# Mutations in a nanobody designed against a DUF2185 domain-containing protein

The target was a DUF2185 domain-containing protein.

Target sequence: MSNDWAFAEPQTHAVVTLKQITEGEAPILLVFHEKSDGDWLFLDGGPFSVEEASLVPFQTIATLDPSIVELAKLPPGWTAKRSARGEPWQCSPSKELPEA

Starting nanobody, numbered sequentially: QVQLQESGGGLVQPGGSLRLSCAASGRSFSSFGMGWFRQAPGKGREFVASIVWRLGRIDYTDSVKGRFTISRDNAKNTMYLQMNNLKPEDTATYYCARYSFKGPLTSPESYDHWGQGTQVTVSS

Folding the sequences together gives this model.
Amino acid sequence: MSNDWAFAEPQTHAVVTLKQITEGEAPILLVFHEKSDGDWLFLDGGPFSVEEASLVPFQTIATLDPSIVELAKLPPGWTAKRSARGEPWQCSPSKELPEA
Amino acid sequence: QVQLQESGGGLVQPGGSLRLSCAASGRSFSSFGMGWFRQAPGKGREFVASIVWRLGRIDYTDSVKGRFTISRDNAKNTMYLQMNNLKPEDTATYYCARYSFKGPLTSPESYDHWGQGTQVTVSS
């Protein structure tokens, strides 16, 4: 049996995403791997509300879009963006949020 | 241990100021959402303020608007509550908590990790 899972976190690890992504209505275009808590956020790059956000198992995201496996080495504190599904990820350190 | 730890409470006169801090270790801090609650003796935990960082969304309960300011510092894994123009009604134990993505931001049941609390006493 080979190890198919590329991420450091378990497949059952909860990650943040949007209802429009899990419902297949929007692509994953913006990914944060957070430094502060190690969380992953999988977003469509547009505006959203708290009501649209949800937690899902990491494996759910990988099933919806297997191309996220390319981000398995994205370090905590980094952001990945792309202009459309199928385009290359552009990775950079995340900006610090301003105080208050 | 993985915990949220509040600090900065104390005894102040009405009209005074305090700044509370909520420091996290491990995975207790959430880059998405955190909140402050307070509990006076014999009462339930009352929502005070929340911050949903990636949305730039900040909410306050009505009685503290204009007097309290929530903020956070991701580099330090720390959330703050600046409390100005304190009133005797603000006397309570203050708790920080991590939003669980389940339920309203104003409900304590929507938070899955809690600090041990810090006492704020405003003398009448």

All structures and changes in binding were predicted by computer rather than measured at the bench.

## 1. Binder positions 99 and 100

With serine in place of Tyr99 and glutamate in place of Ser100 in CDR3, predicted affinity was far lower than for the starting design, which remained the current lead. Tyr99 had rested against target Val50, while Ser100 only grazed target Leu55. The mutant could not be placed reliably. Losing a ring and adding a charge beside hydrophobic residues may both have hurt.

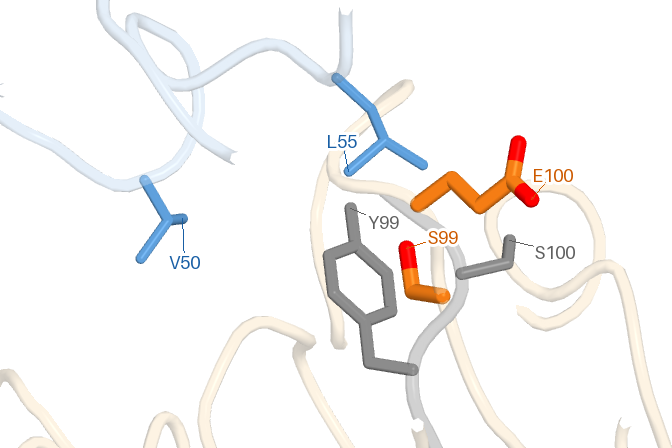
Binder Glu100 and Ser99 with target Val50 and Leu55; old side chains are gray, new ones orange and target residues blue. These views use one predicted model apiece and draw its polar contacts as dashes; only those that persist from model to model count as bonds in the text.

## 2. Binder positions 31, 32, 54 and 55

Phenylalanine in place of both Ser31 and Leu55, valine in place of Phe32 and isoleucine in place of Arg54 greatly reduced predicted binding. No dependable complex emerged. Ser31 had hydrogen-bonded to target Asp37, and Arg54 had formed a salt bridge with target Glu34; hydrophobic side chains can do neither. Valine also offered less surface than the ring that had met target Val16, Phe48 and Ala53.

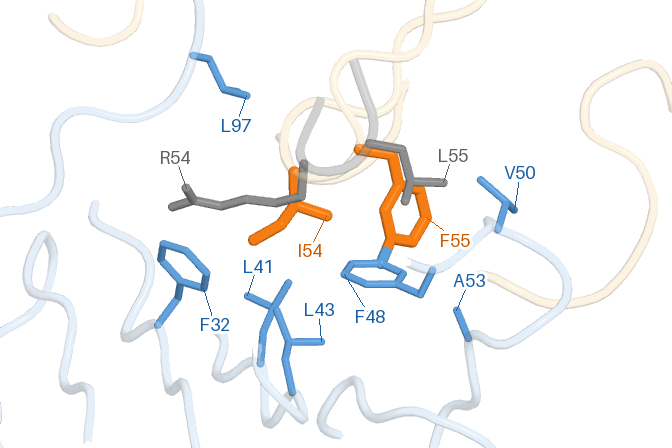
Binder Ile54 and Phe55 with target Phe32, Leu41, Leu43 and Phe48.

## 3. Binder positions 31 and 55

Predicted affinity was much lower with arginine in place of Ser31 and asparagine in place of Leu55. The binding mode became uncertain. Although arginine complements the charge of target Glu34 and Asp37, it may have been too large for the serine's site. Asparagine put a polar amide where leucine had touched target Phe48 and Val50.

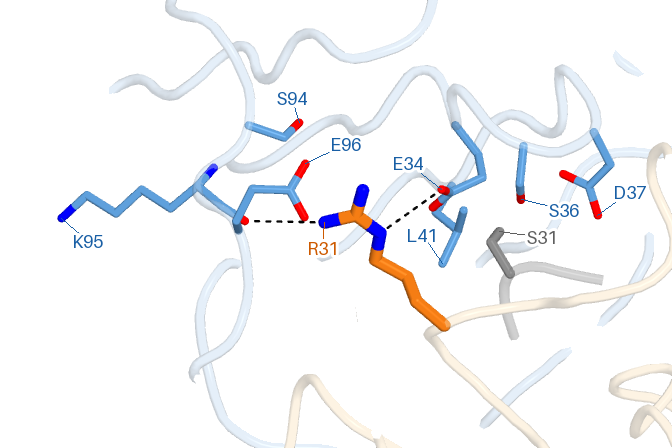
Binder Arg31 with target Glu34, Ser36 and Asp37.

## 4. Binder positions 53, 55, 102 and 110

This mutant carried serine in place of Trp53, isoleucine in place of Leu55, arginine in place of Lys102 and glycine in place of Ser110, and its predicted binding was reduced. In CDR2, Ser53 lost the tryptophan's contact with target Leu97, while Ile55 kept target Phe48 but not Val50. Positions 102 and 110 made no consistent contact before or after, so poorer CDR2 packing was the likelier cause.

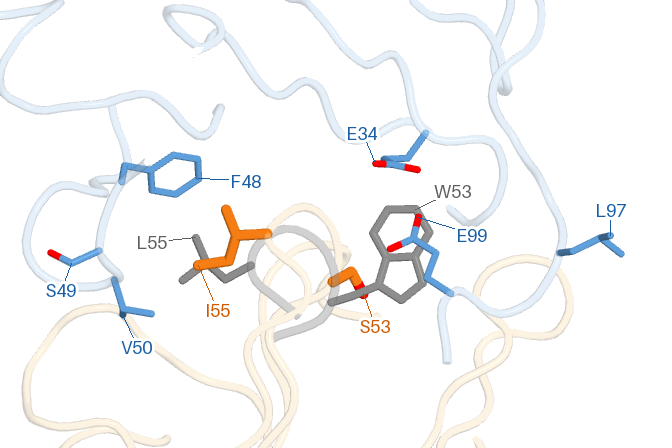
Binder Ile55 and Ser53 with target Phe48, Val50 and Leu97.

## 5. Binder positions 53 and 54

Serine in place of Trp53 and isoleucine in place of Arg54 gave a far lower predicted affinity. No convincing orientation was found. Arg54 had served two roles, lying against target Phe32 and Leu41 while pairing with Glu34, and isoleucine lacks both its reach and its charge. Mutant 4 had tolerated Ser53 better, which cast suspicion on the loss of arginine.

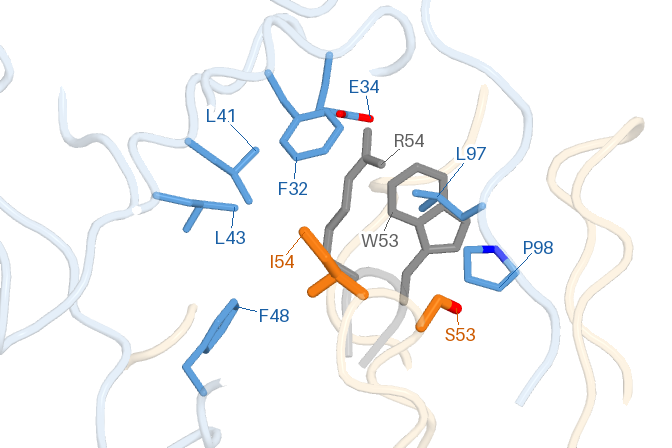
Binder Ile54 and Ser53 with target Phe32, Glu34, Leu41 and Leu97.

## 6. Binder positions 30 and 31

In CDR1, arginine in place of Ser30 and asparagine in place of Ser31 reduced predicted binding. Arg30 reached target Ala14, Asp39 and Leu55, but Asn31 kept only the backbone hydrogen bond to target Asp37. Binder Phe32 shifted from target Phe48 and Ala53 toward Glu34, Asp39 and Leu41. The larger residues apparently pushed this ring into more acidic surroundings.

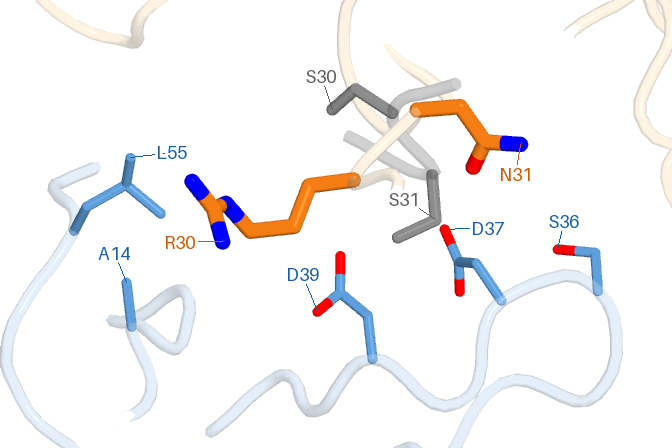
Binder Asn31 and Arg30 with target Ala14, Asp37, Asp39 and Leu55, with the old binder overlaid on the new pose.

## 7. Binder positions 29, 31, 32 and 101

With tyrosine in place of Phe29, Phe32 and Phe101, and arginine in place of Ser31, predicted affinity was much lower. The complex was poorly defined. Binder Phe32 and Phe101 had both met target Val16 and Ala53, where added hydroxyls might lack hydrogen-bonding partners. Arg31, shared with mutant 3, was another plausible cause.

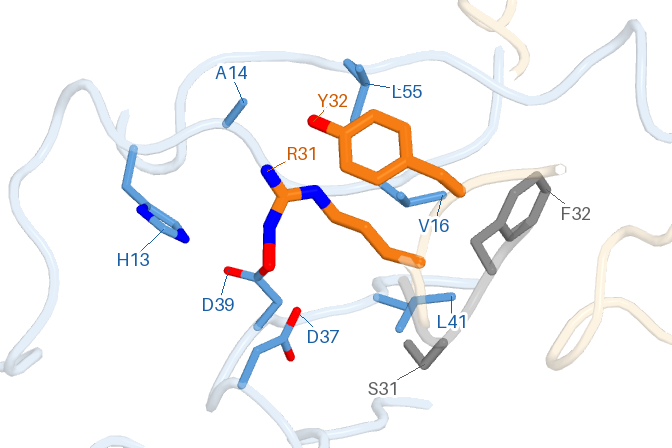
Binder Arg31 and Tyr32 with target Val16, Asp37, Asp39 and Leu41.

## 8. Binder positions 31 and 99

Predicted binding was sharply reduced by asparagine in place of Ser31 and isoleucine in place of Tyr99. The mutant had no reliable placement. Asn31 had accompanied a smaller decline in mutant 6, so removing the aromatic ring beside target Val50 may have added to the cost, even though isoleucine is hydrophobic.

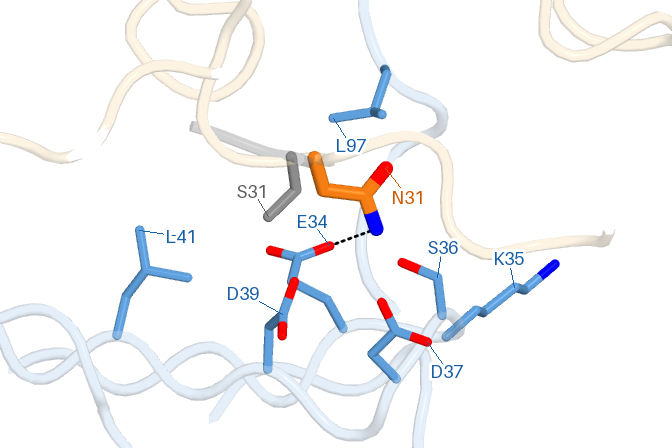
Binder Asn31 with target Glu34, Ser36 and Asp37.

## 9. Binder positions 100 and 101

Glutamine in place of Ser100 and tyrosine in place of Phe101 gave a lower predicted affinity. The new contacts could not be assigned with confidence. Phe101 had lain against target Val16, Ala53 and Leu55, and both mutations brought additional polar bulk toward this nonpolar patch, probably a poor match.

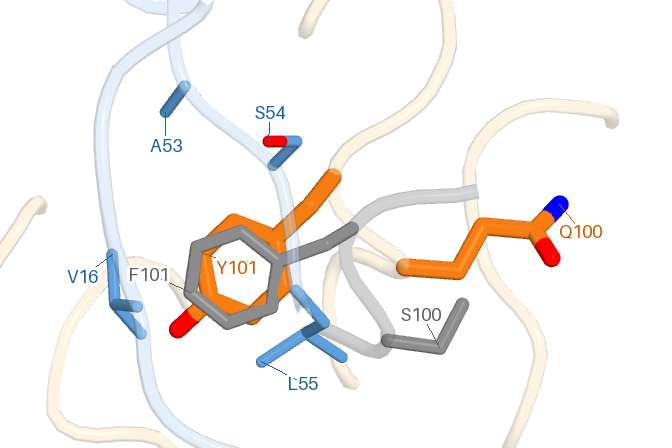
Binder Tyr101 and Gln100 with target Val16, Ala53, Ser54 and Leu55.

## 10. Binder positions 53 and 55

With valine in place of Trp53 and isoleucine in place of Leu55, predicted binding was reduced. Val53 still touched target Leu97, but Ile55 again met only target Phe48, and binder Ser31 lost a hydrogen bond to target Asp37. Hydrophobicity alone seemed insufficient: these β-branched side chains may have filled the space less well.

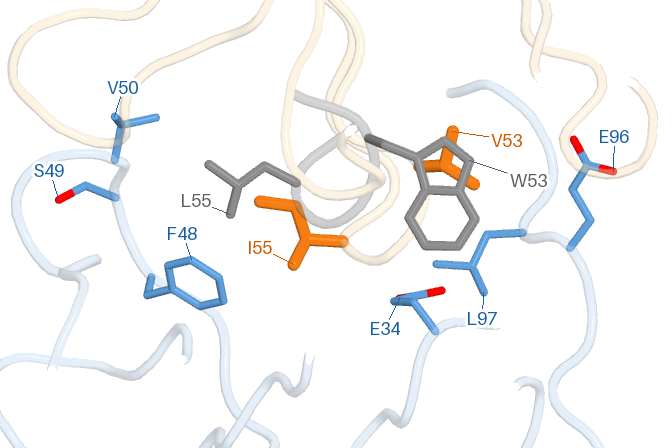
Binder Ile55 and Val53 with target Phe48, Val50 and Leu97.

## 11. Binder positions 26 and 29

Predicted affinity was lower with aspartate in place of Gly26 and leucine in place of Phe29. Gly26 had made no lasting contact, and Phe29 had only brushed target Ser36 and Asp37, so the contacts did not explain the decline or the uncertain placement. An altered CDR1 shape, or repulsion from the acidic target, was possible.

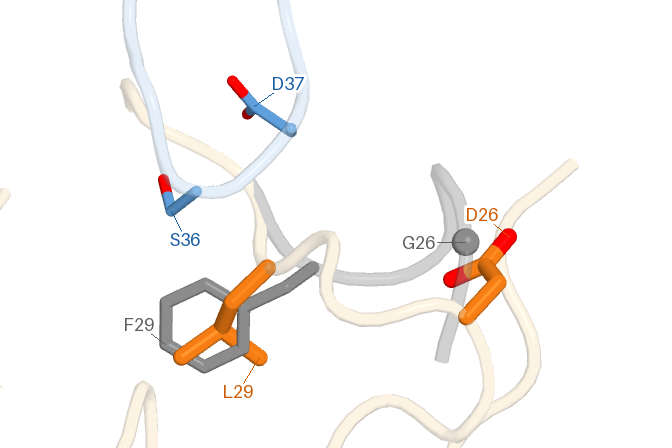
Binder Leu29 and Asp26, overlaid on the earlier pose, with target Ser36 and Asp37.

## 12. Binder positions 29, 53, 99 and 102

Isoleucine in place of Phe29, glycine in place of Trp53, tryptophan in place of Tyr99 and serine in place of Lys102 together reduced predicted binding greatly. No trustworthy arrangement resulted. Glycine removed the side chain that had met target Leu97 and may have loosened CDR2. The effect of the larger ring near target Val50 could not be separated from the rest.

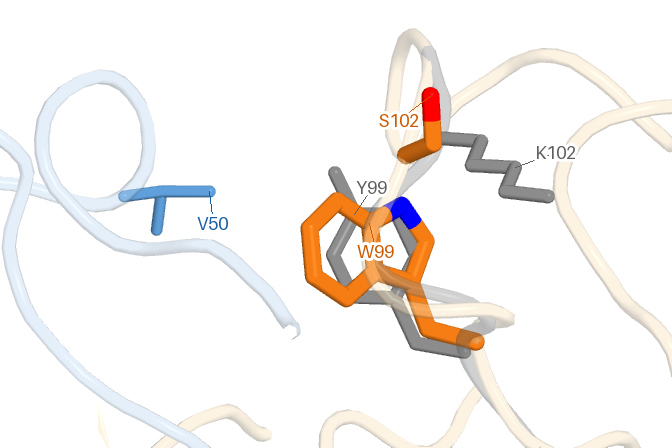
Binder Trp99 and Ser102, overlaid on the earlier pose, with target Val50.

## 13. Binder positions 29, 53, 55 and 105

Tryptophan in place of Phe29, methionine in place of Trp53 and phenylalanine in place of both Leu55 and Leu105 left predicted affinity far lower. The interface was unresolved. Three positions grew, including two that had touched target Val50, while the partner of target Leu97 lost its rigid ring. The combined change in shape may have been too great.

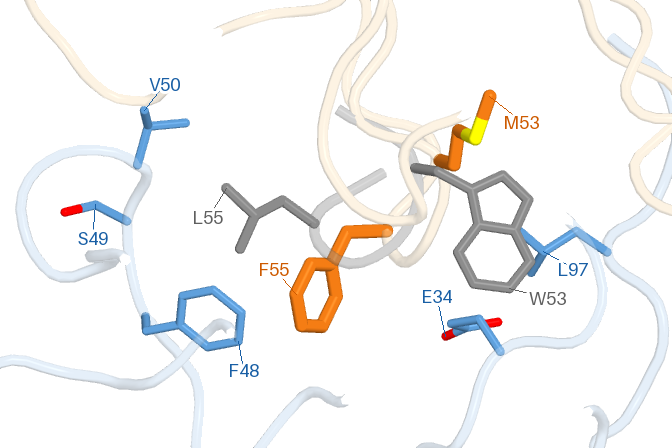
Binder Phe55 and Met53, overlaid on the earlier pose, with target Phe48, Val50 and Leu97.

## 14. Binder positions 27, 31, 32 and 100

Predicted binding was strongly reduced with lysine in place of both Arg27 and Ser31, tyrosine in place of Phe32 and glycine in place of Ser100. The mutant's position was doubtful. Arg27 had bonded to target His13, Asp39 and the Asp37 backbone, a network that lysine's single amino group would struggle to reproduce. Position 31 was also enlarged again, and binder Phe32 again gained a hydroxyl.

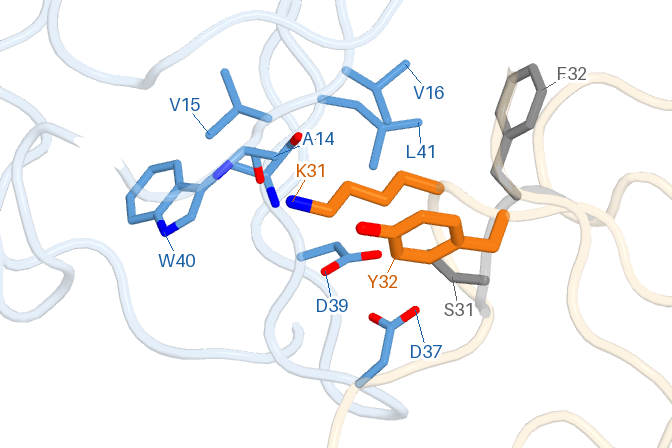
Binder Lys31 and Tyr32, overlaid on the earlier pose, with target Val16, Asp37, Asp39 and Leu41.

## 15. Binder positions 28, 29, 58 and 99

With glycine in place of Ser28, proline in place of Phe29, threonine in place of Ile58 and tryptophan in place of Tyr99, predicted affinity was higher. This mutant became the current lead, and all four mutations were carried forward.

Trp99 kept the contact with target Val50, Pro29 grazed target Leu55, and positions 28 and 58 stayed clear of the target. Binder Ser30 and Asn74 gained hydrogen bonds to target Asp39 and Ser36, respectively, and binder Phe32 reached target Leu41. Meanwhile, binder Arg27 and Ser31 each lost a hydrogen bond to target Asp37, and Ser31 left target Glu34. The glycine–proline pair may have reshaped CDR1, although no mutation was tested alone.

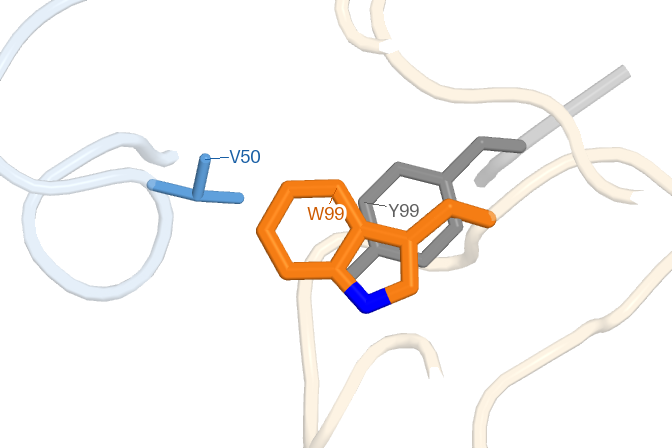
Binder Trp99 with target Val50.

## 16. Binder positions 30 and 105

Relative to the current lead, glycine in place of Ser30 and phenylalanine in place of Leu105 reduced predicted binding. Phe105 touched target Val50 as leucine had, and binder Pro29 settled against target Leu55. Gly30, however, lacked the hydroxyl that had bonded to target Asp39, the most evident explanation for the decline.

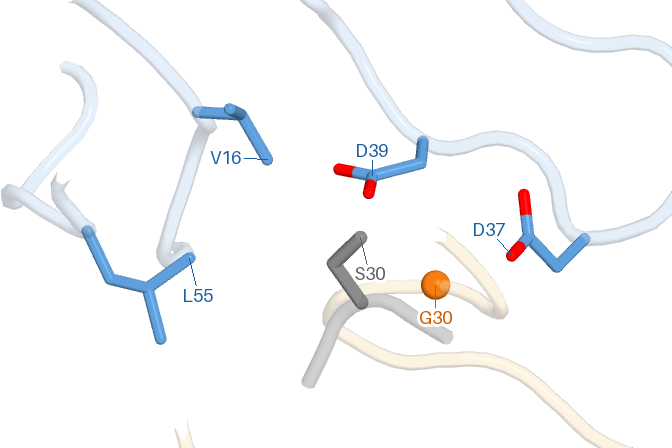
Binder Gly30 with target Asp37 and Asp39.

## 17. Binder positions 54 and 101

Asparagine in place of Arg54 and leucine in place of Phe101 gave a much lower predicted affinity. No credible complex was obtained. Short, neutral asparagine could not supply the salt bridge to target Glu34 and was unlikely to span target Phe32, Leu41 and Leu97. Leucine probably covered less of target Val16 and residues 53–55 than the ring had.

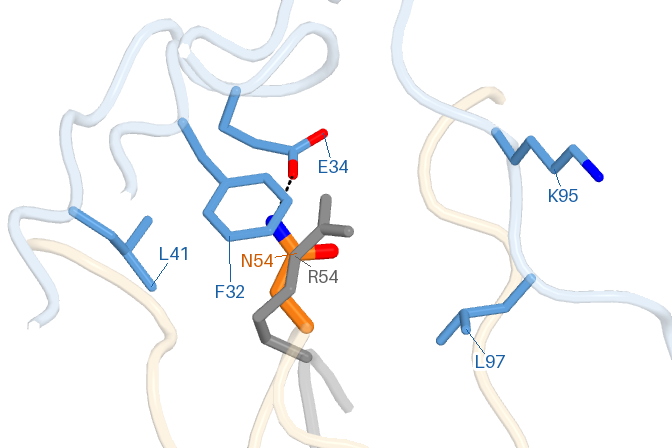
Binder Asn54 with target Phe32, Glu34, Leu41 and Leu97.

## 18. Binder positions 55 and 107

Predicted binding was improved by phenylalanine in place of Leu55 and glycine in place of Ser107, and both were retained as this mutant became the current lead. Leucine had by then touched only target Phe48, whereas Phe55 also reached target Phe32 and Leu43. Binder Arg54 and Arg57 gained hydrogen bonds to the target backbone at Lys95 and Phe48, respectively, although binder Asp73 approached the like-charged target Glu99.

Position 107 stayed out of contact, so fuller hydrophobic packing was the likelier explanation. Phe55 had also appeared in mutants 2 and 13, where the accompanying mutations or the earlier background may have masked any benefit.

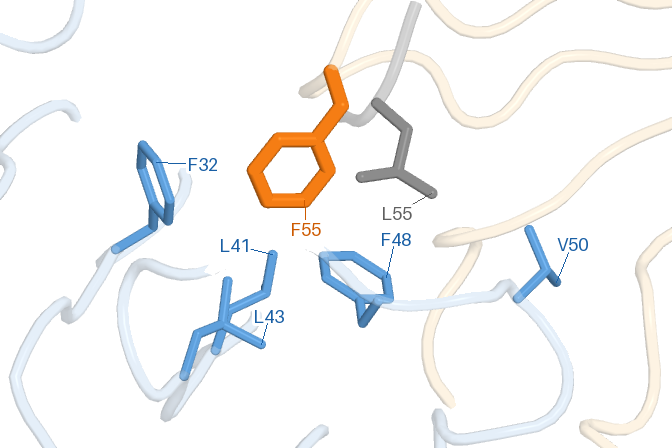
Binder Phe55 with target Phe32, Leu43 and Phe48.

## 19. Binder positions 52 and 56

With isoleucine in place of Val52 and asparagine in place of Gly56, predicted affinity was higher, and both mutations were kept. Ile52 lost the valine's faint contact with target Val50, and Asn56 only skimmed target Pro98. Binder Ser31 gained a backbone hydrogen bond to target Asp37, while binder Phe32 left target Ala53. These small changes did not clearly explain the gain.

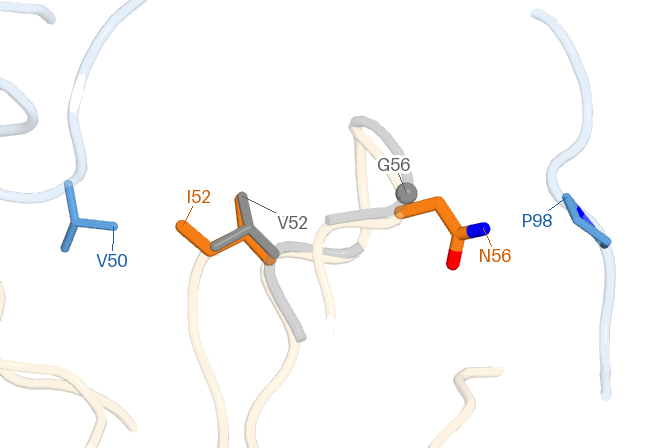
Binder Ile52 and Asn56 with target Val50 and Pro98.

## Final design and preferences of the target

Mutant 19, which combined the mutations of mutants 15, 18 and 19, was the best design overall. Its interface was confidently modelled, and its predicted affinity was far higher than at the start.

Final sequence: QVQLQESGGGLVQPGGSLRLSCAASGRGPSSFGMGWFRQAPGKGREFVASIIWRFNRTDYTDSVKGRFTISRDNAKNTMYLQMNNLKPEDTATYYCARWSFKGPLTGPESYDHWGQGTQVTVSS

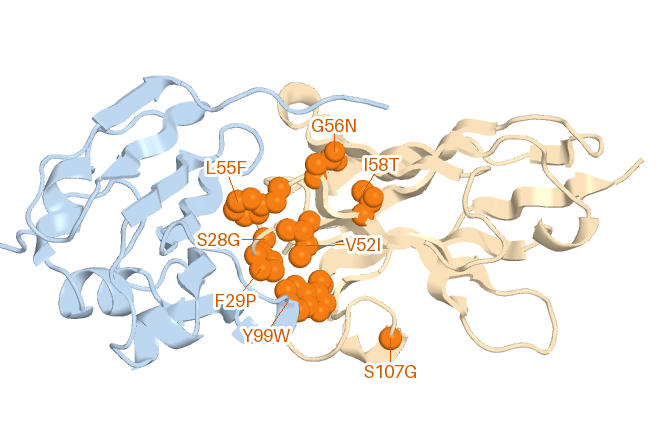
The final complex, with the target pale blue, the binder pale orange and side chains differing from the start as orange spheres.

The predictions favored aromatic side chains over the target's hydrophobic surface. Binder Phe32 covered target Val16, Leu41 and Phe48; binder Phe55 met target Phe32, Leu43 and Phe48; and binder Phe101 lay on target Val16 and residues 53–55. Binder Trp53 rested on target Glu34 and Leu97, while binder Trp99 and Leu105 shared target Val50.

At the acidic residues, the predictions favored binder Arg54 paired with target Glu34, and small serines at binder positions 30 and 31 bonded to target Asp39 and Asp37. Binder Arg57 bonded to the target backbone, and framework Arg19 and Arg72 engaged target Glu99 and Ser36, respectively.

The predictions argued against replacing binder Arg54 or Trp53, enlarging Ser31, altering Phe32 or Phe101, or putting isoleucine or asparagine at position 55. Because every mutant carried several mutations, these preferences remained inferences from combinations.